The starting design is a nanobody (VHH) set against a largely helical patch of its target, a YARHG domain-containing protein from an unclassified Clostridium.

Target sequence: MIFGLLYHQKSSDTYLSKEQIQSLNNYQLGIARNEIYARHGYIFKVEQFRKYFESQSWYVPKYSNQSSISLNSIEEYNIKLIKDEEDRRGIQW

Starting nanobody: QVQLVESGGGLVQVGGSLRLSCVVSGSSSSSSLLGWYRQAPGKRREMVADILRSGITFYAGSVKGRFTISRDNAKKTSYLQMNNVKPEDTGVYYCRLYSLDDYWGQGTQVTVSS

The predicted pose of the binder on its target:
Amino acid sequence: MIFGLLYHQKSSDTYLSKEQIQSLNNYQLGIARNEIYARHGYIFKVEQFRKYFESQSWYVPKYSNQSSISLNSIEEYNIKLIKDEEDRRGIQW
Amino acid sequence: QVQLVESGGGLVQVGGSLRLSCVVSGSSSSSSLLGWYRQAPGKRREMVADILRSGITFYAGSVKGRFTISRDNAKKTSYLQMNNVKPEDTGVYYCRLYSLDDYWGQGTQVTVSS
Repeated sequence: MIFGLLYHQKSSDTYLSKEQIQSLNNYQLGIARNEIYARHGYIFKVEQFRKYFESQSWYVPKYSNQSSISLNSIEEYNIKLIKDEEDRRGIQW
Repeated sequence: QVQLVESGGGLVQVGGSLRLSCVVSGSSSSSSLLGWYRQAPGKRREMVADILRSGITFYAGSVKGRFTISRDNAKKTSYLQMNNVKPEDTGVYYCRLYSLDDYWGQGTQVTVSS
């Protein structure tokens, strides 16, 4: 949806803040982290994420193995921040 | 598959130093975050330090200025240099490899004695 696109497009170009990440509910948080991989064409094994990204018009599935994906430094930083928040909330996917 | 093996744990006196190592085998780590976590008896596992592939580091406030994380991407190894250790640094130290999937080592015991 528009929120996901707006937030998650920036997660490749812009350092997210802790406040932005903490404002997300658990579902939005999972989408935010996984969208970074989806923008690189990752094909998800977890059905919840696979169905969500397959429904997105921008998504182009390419790789079933995450080792084929090379993240930039901004993306790595944002993934770390999002994962910290997932850990704090006790979320397991 | 992916395997993480910690080494370097043991007994260290207050104010002393210890160096932990974690060797990652079985996968490419080109987009992976490496970290060190610890768990004291009766406590939750807590972040100690993380290092991105780019070299950017993060530290828990309780270890900042005393501990240093580093990585050697060619050797698929992360290191935790523990200086000026305190009794509260006692615990099991776990190596973590994170990107899409989460992998943990078996843990290595660090015991700080007076």

Every structure and effect here comes from a computed prediction of the interface, and nothing is measured in a lab. Residues are numbered sequentially along each chain, not by an antibody scheme.

All three binding loops reach the target. CDR1 touches target L71 and K80, while CDR2 lies along target E76, Y77 and K80. CDR3 spans from target R33, Y37, Y42 and Q66 across to K83 and D87. Each trial changes the binder, starting from the best design so far, called the template.

## Trial 1: F58M

F58 in CDR2 rests against target Y77 and K80. Replacing it with methionine is predicted to destabilize the complex greatly. No reliable pose emerges, which suggests that a flexible hydrophobic chain cannot stand in for the flat ring.

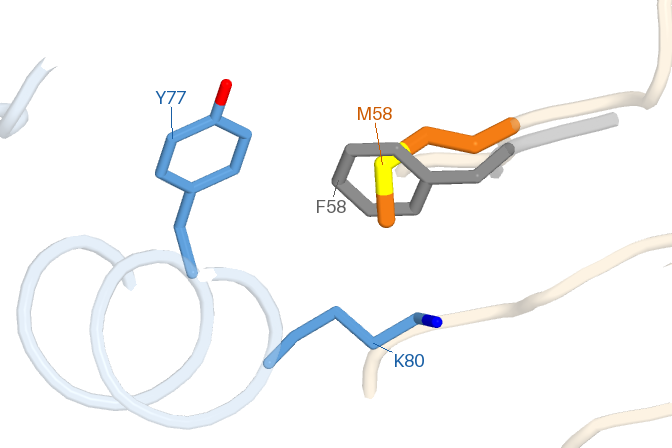
F58M beside target Y77 and K80, with the old side chain gray, the new one orange and target residues blue. Only one of the repeated predictions is pictured each time, with dashes for its possible hydrogen bonds; only those that persist from model to model count as bonds in the text.

## Trial 2: F58L

Leucine now takes the same place against target Y77 and K80. The variant ranks far worse and cannot be placed with confidence. Aromatic shape, beyond hydrophobicity alone, probably matters here.

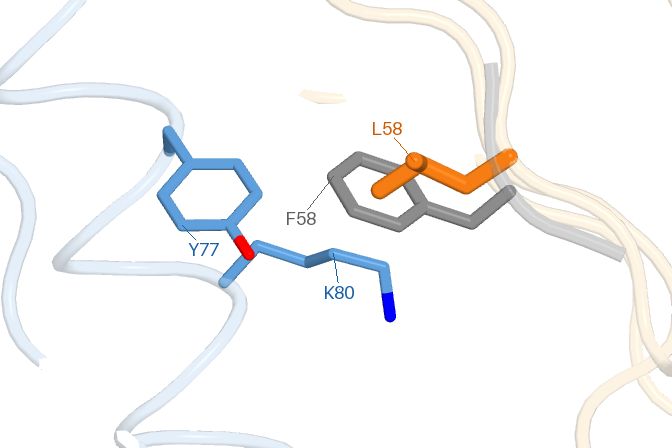
F58L with target Y77 and K80.

## Trial 3: S31T and R96N

S31 in CDR1 hydrogen-bonds to the backbone of target L71. R96 in CDR3 forms a salt bridge with target D87, close to the like charge of K83. Together, the changes rank worse.

T31 only grazes target Q66, and N96 hydrogen-bonds to K83. The binder's own Y37 picks up contacts with target K83 and D87, apparently too little to repay the lost bonds.

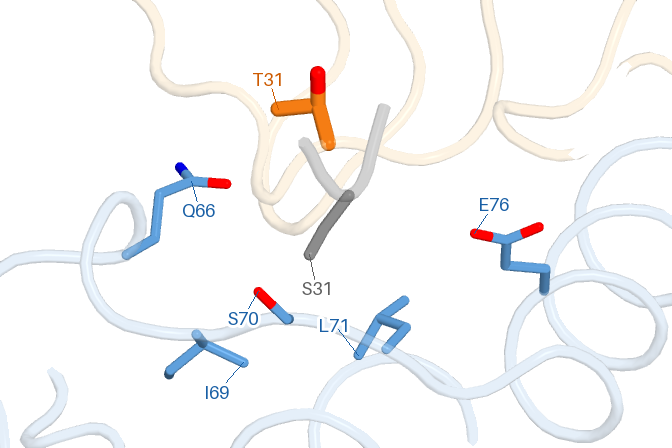
S31T near target Q66, L71 and E76.

## Trial 4: S31G, S54R, F58V and Y98F

In the template, S31 bonds to target L71, S54 brushes S73 and E76, F58 covers Y77 and K80, and Y98 hydrogen-bonds to R33. This set is predicted to destabilize the complex severely.

R54 settles against target S73, but G31 and F98 lack the old hydrogen bonds, and V58 loses target Y77. Given the earlier trials, losing the ring at 58 is a likely contributor.

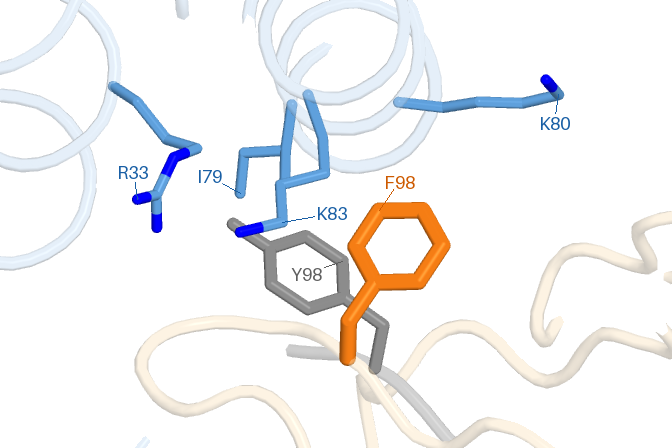
Y98F among target R33, I79 and K83.

## Trial 5: Y98A and S99N

Y98 lies against target R33, I79 and K83, and S99 hydrogen-bonds to target Q66. With both replaced, the ranking is about the same, and the template stays.

A98 still touches target K83, to which the backbone of N99 now bonds. The large ring seems dispensable, at least alongside N99, so a well-connected residue need not be essential.

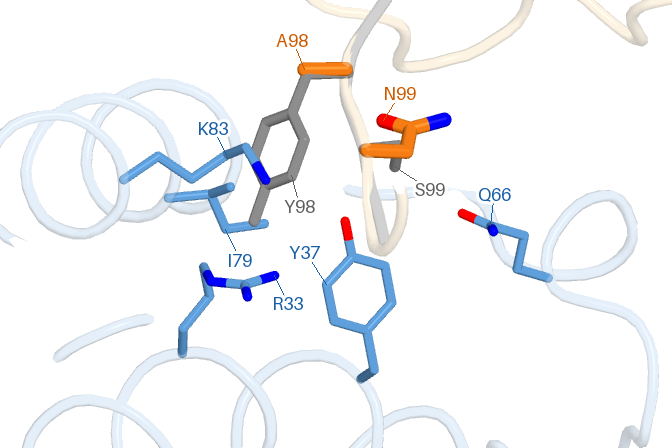
Y98A and S99N with target R33, Q66 and K83.

## Trial 6: L33K, D50R, R96K and S99N

Binder L33 leans on target K80, D50 forms a salt bridge with that lysine, R96 pairs with target D87, and S99 bonds to Q66. The combination ranks far worse.

There is no dependable pose to inspect. New positive charges at 33 and 50 plausibly repel target K80, though no single change is isolated.

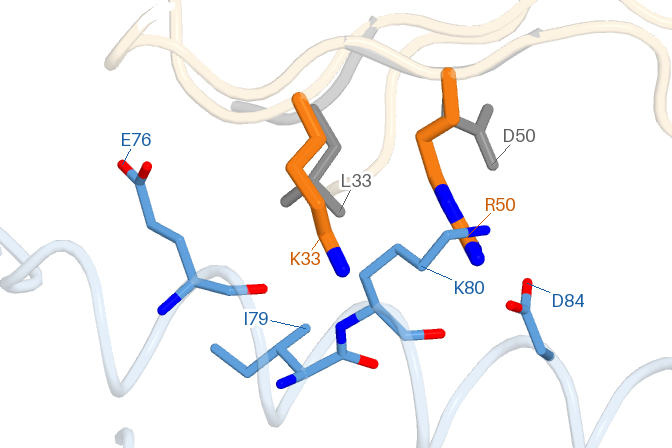
D50R and L33K laid onto the earlier design's pose, near target E76, K80 and D84.

## Trial 7: R96G

Glycine removes the side chain that pairs with target D87. A large destabilization of the complex is predicted.

G96 makes no lasting contact. Binder R53 gains a salt bridge with target E76, while S31 lets go of target L71. These distant shifts suggest that the arginine at 96 helps set the whole pose.

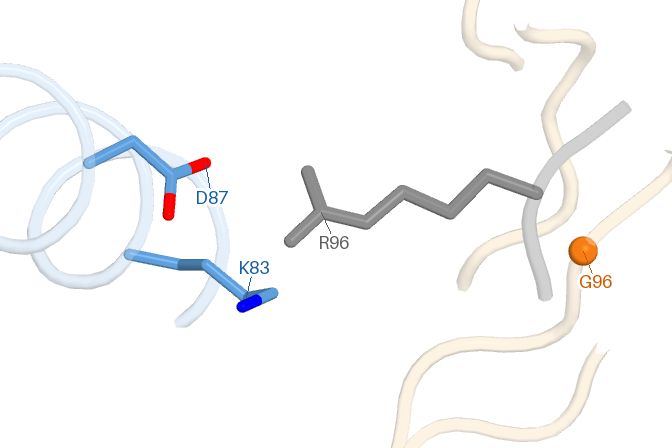
R96G opposite target K83 and D87.

## Trial 8: F58D and Y98D

Aspartates replace the rings that meet target Y77 and K80 on one side and R33, I79 and K83 on the other. This variant ranks far worse, with no convincing pose. Nearby positive charges apparently cannot repay the lost packing and the cost of stripping water from carboxylates.

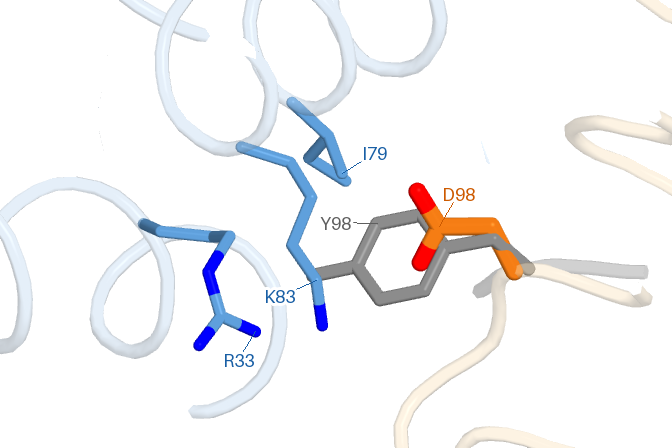
Y98D with target R33, I79 and K83.

## Trial 9: R53K and L100A

R53 bonds through its backbone to target E76, and L100 sits against target Y37, Y42 and Q66. The pair is predicted to stabilize the complex, and both changes enter the template.

K53 makes only glancing contact. A100 still meets both tyrosines, and its backbone bonds to target R33 and Q66. New hydrogen bonds join binder S27, Y37 and D101 to target N65, D87 and Y42, respectively. The smaller residue at 100 may let CDR3 seat more closely, although K53 could also contribute.

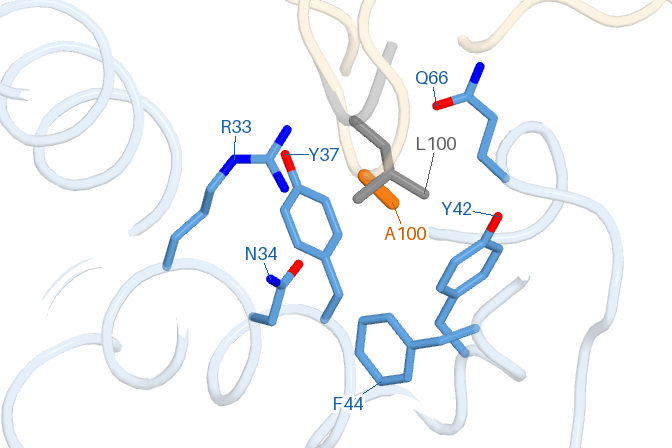
L100A among target R33, Y37, Y42 and Q66.

## Trial 10: L33I

Binder L33, which now touches target K80 and K83, becomes its isomer isoleucine. The design ranks better and becomes the template.

I33 has the same partners, so the contacts do not explain the gain. Branching nearer the backbone may fit the lysines' hydrocarbon stems more snugly.

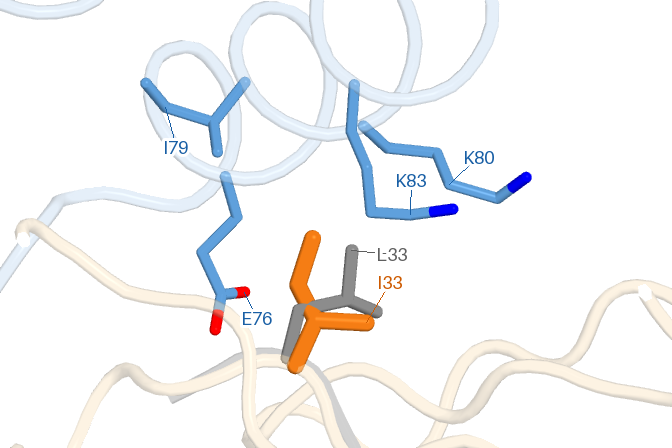
L33I beside target I79, K80 and K83.

## Trial 11: L52Y and Y103L

L52 presses on target E76, whereas Y103 hardly reaches target K45 and Q66. Changing both is predicted to destabilize the complex strongly, and the pose becomes uncertain. Crowding by tyrosine at the more engaged position is a reasonable guess, but Y103L cannot be excluded.

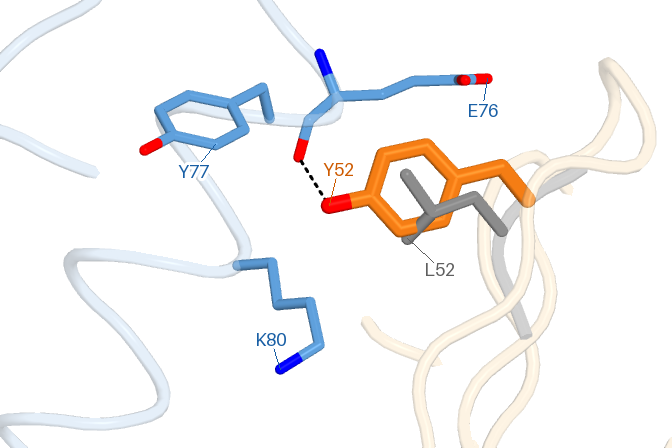
L52Y near target E76, Y77 and K80.

## Trial 12: S31L and K53R

S31 bonds to the backbone of target L71, and the backbone of K53 bonds to target E76. The variant ranks worse.

R53 keeps its backbone bond, but L31 finds no steady partner. Bonds from binder Y37 to target D87 and from S99 to target R33 also disappear. Leucine may suit the small polar site poorly, though the return to arginine may share the cost.

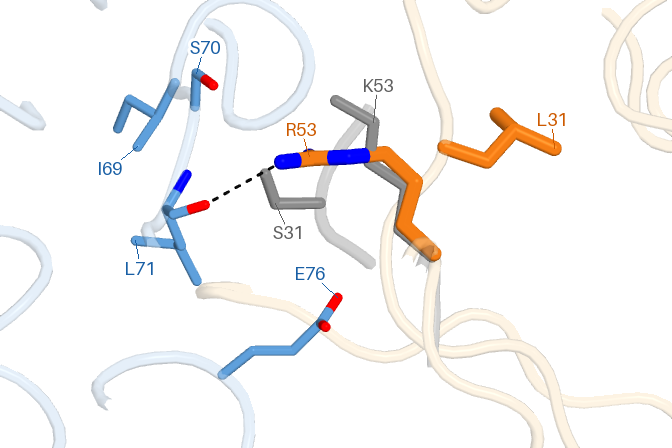
S31L and K53R with target S70, L71 and E76.

## Trial 13: L52K, S54G, D101E and Y103R

L52 and S54 both contact target E76. D101 bonds to target Y42 and Q66 and pairs with K45, which Y103 skims. The result ranks far worse than the template.

With no trustworthy pose, the cause stays open. A longer acid at 101 could misalign its bonds, and R103 could repel target K45.

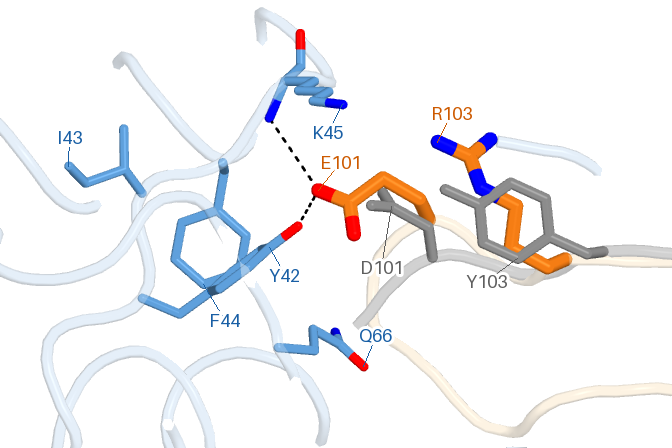
D101E and Y103R near target Y42, K45 and Q66.

## Trial 14: I33W and F58D

I33 lies on target K80 and K83, and F58 on target Y77 and K80. These changes are predicted to destabilize the complex greatly.

W33 retains both lysine contacts, but D58 loses the ring's packing and sits near the like charge of target D84. That probably hurts, as every variant lacking F58 has fared badly. The effect of tryptophan itself is unresolved.

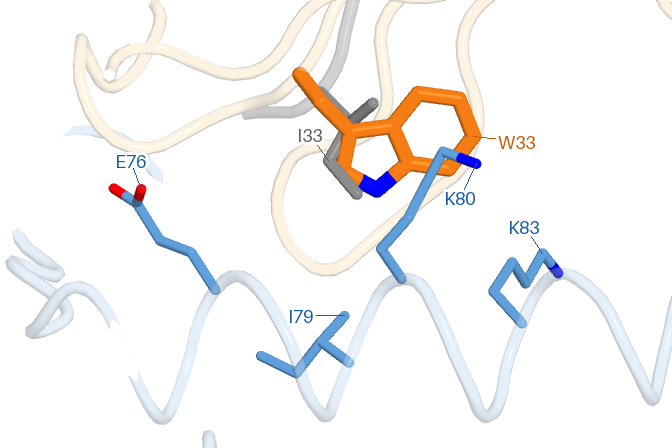
I33W beside target I79, K80 and K83.

## Trial 15: R96T

R96 runs along target K83 and forms its salt bridge with D87. With threonine here, the design ranks far worse.

T96 has no persistent partner, and S31 again loses target L71. As with glycine and asparagine, the likely problem is a side chain lacking the reach and charge to pair with target D87.

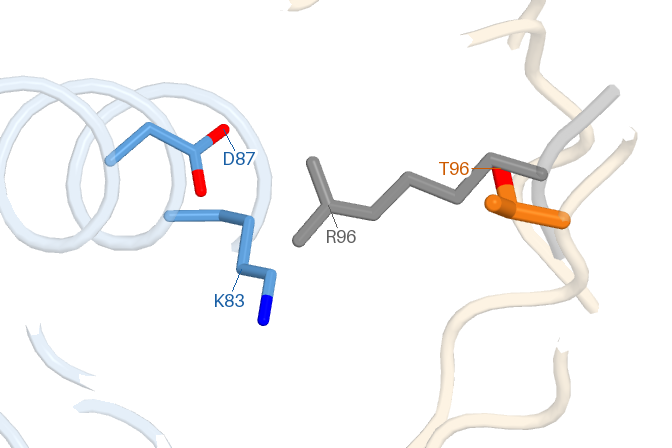
R96T opposite target K83 and D87.

## Trial 16: S28G

S28 in CDR1 only brushes target S67. Glycine leaves the ranking essentially unchanged and is not carried forward.

G28 makes the same faint contact, consistent with a tolerant edge position. F58 loses its contact with target Y77 at no evident cost, so that contact may not be the ring's whole value.

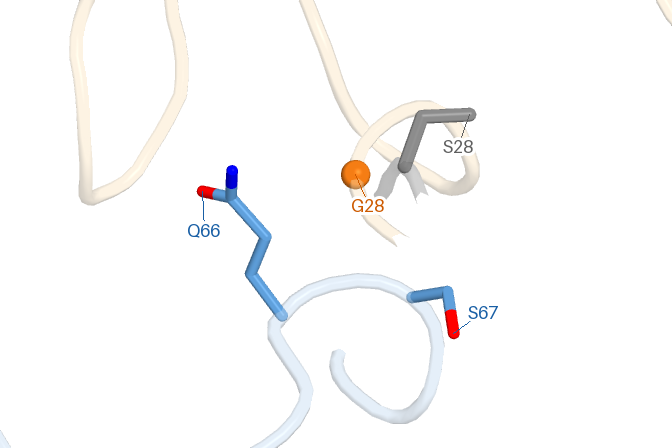
S28G near target Q66 and S67.

## Trial 17: S29H

S29 touches target Q66 and hydrogen-bonds to its backbone. The histidine variant ranks about level with the template, which is retained. H29 has no steady contact, suggesting that the serine's bond adds little, perhaps because water can replace it.

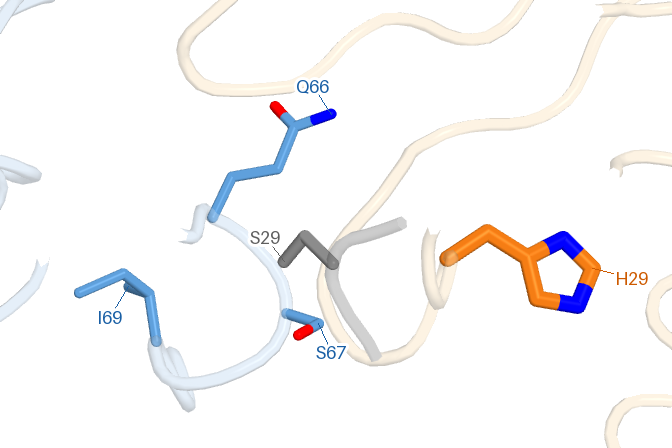
S29H with target Q66, S67 and I69.

## Trial 18: S29I, S30N, I56R and S99G

S29 bonds to target Q66, S30 grazes S67 and I69, I56 has no regular partner, and S99 bonds to target R33 and Q66. The set is predicted to stabilize the complex, and all four changes join the template.

I29 and N30 make no lasting contacts, while R56 lies against target Y77 and G99 keeps the backbone bond to target R33. S31 switches from target L71 to the backbone of S67. A cation–π interaction at 56 or extra backbone freedom at 99 could explain the gain, but neither is tested alone.

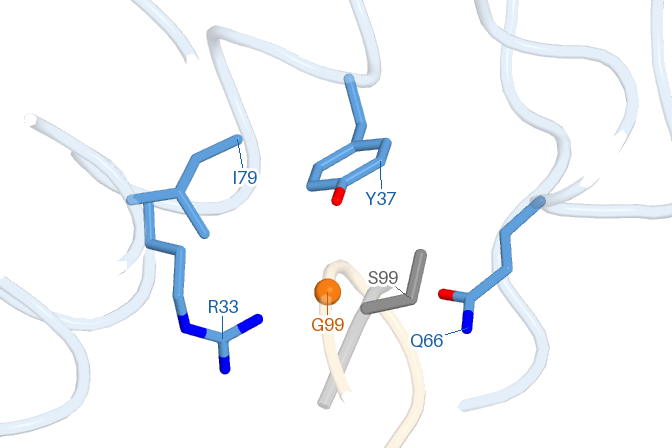
S99G among target R33, Y37, Q66 and I79.

## Trial 19: I33L and A100L

I33 now contacts target E76, I79 and K80. A100 meets target Y37 and Y42, with backbone bonds to R33, Y37 and Q66. Restoring both leucines ranks worse.

L33 reaches only target K80. L100 adds packing against target F44 and Q66 but loses its backbone bond to Q66, and D101 loses its bond to target Y42. Extra bulk may disturb this polar network, while trial 10 suggests that I33L also carries a cost.

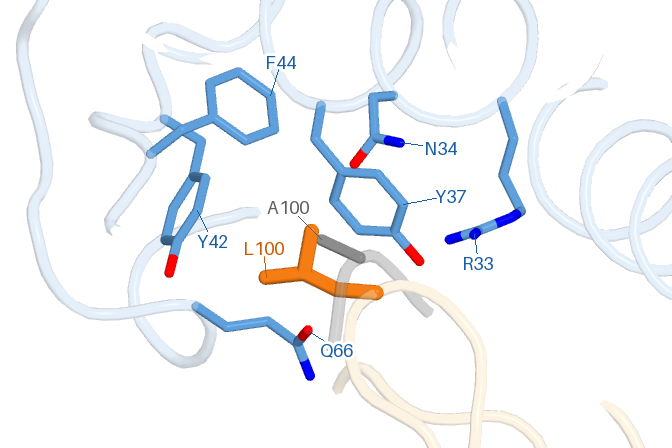
A100L with target Y37, Y42, F44 and Q66.

## The final design

The best design is the template from trial 18, which ranks far better than the start and has a confidently predicted interface. It carries S29I, S30N, L33I, R53K, I56R, S99G and L100A.

Final nanobody: QVQLVESGGGLVQVGGSLRLSCVVSGSSINSSILGWYRQAPGKRREMVADILKSGRTFYAGSVKGRFTISRDNAKKTSYLQMNNVKPEDTGVYYCRLYGADDYWGQGTQVTVSS

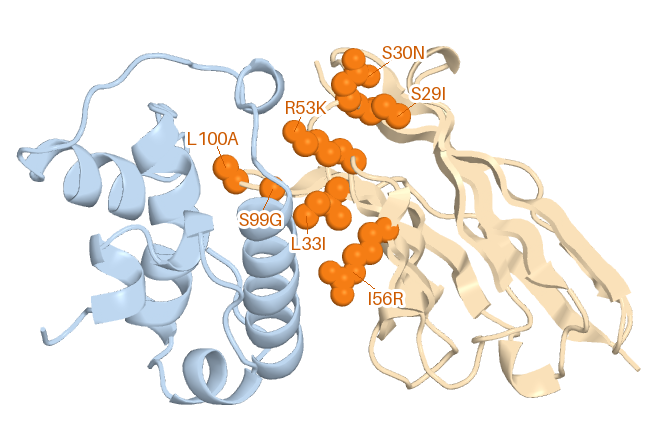
The final complex, with the target pale blue, the binder pale orange and side chains that differ from the start as orange spheres.

## What this target wants

Along the target helix from E76 to D87, the predictions favor nonpolar packing bordered by complementary charges. Single changes give the clearest support to an aromatic F58 over target Y77 and K80, a long, positive R96 reaching target D87, and isoleucine over leucine at binder position 33. Binder L52, R56 against target Y77, and the acids D50 and D102, paired with target K80 and K83, complete this face, though their separate contributions are untested.

Near target R33, Y37, Y42 and Q66, the favored designs have small residues at binder positions 99 and 100 and bond through the CDR3 backbone, with D101 reaching target Y42 and K45. Binder positions 28 and 29 appear tolerant.

The predictions argue most firmly against replacing F58 or shortening R96. Evidence from combined changes also cautions against positive charges at binder positions 33 and 50, and against bulkier side chains at 31, 52 and 100.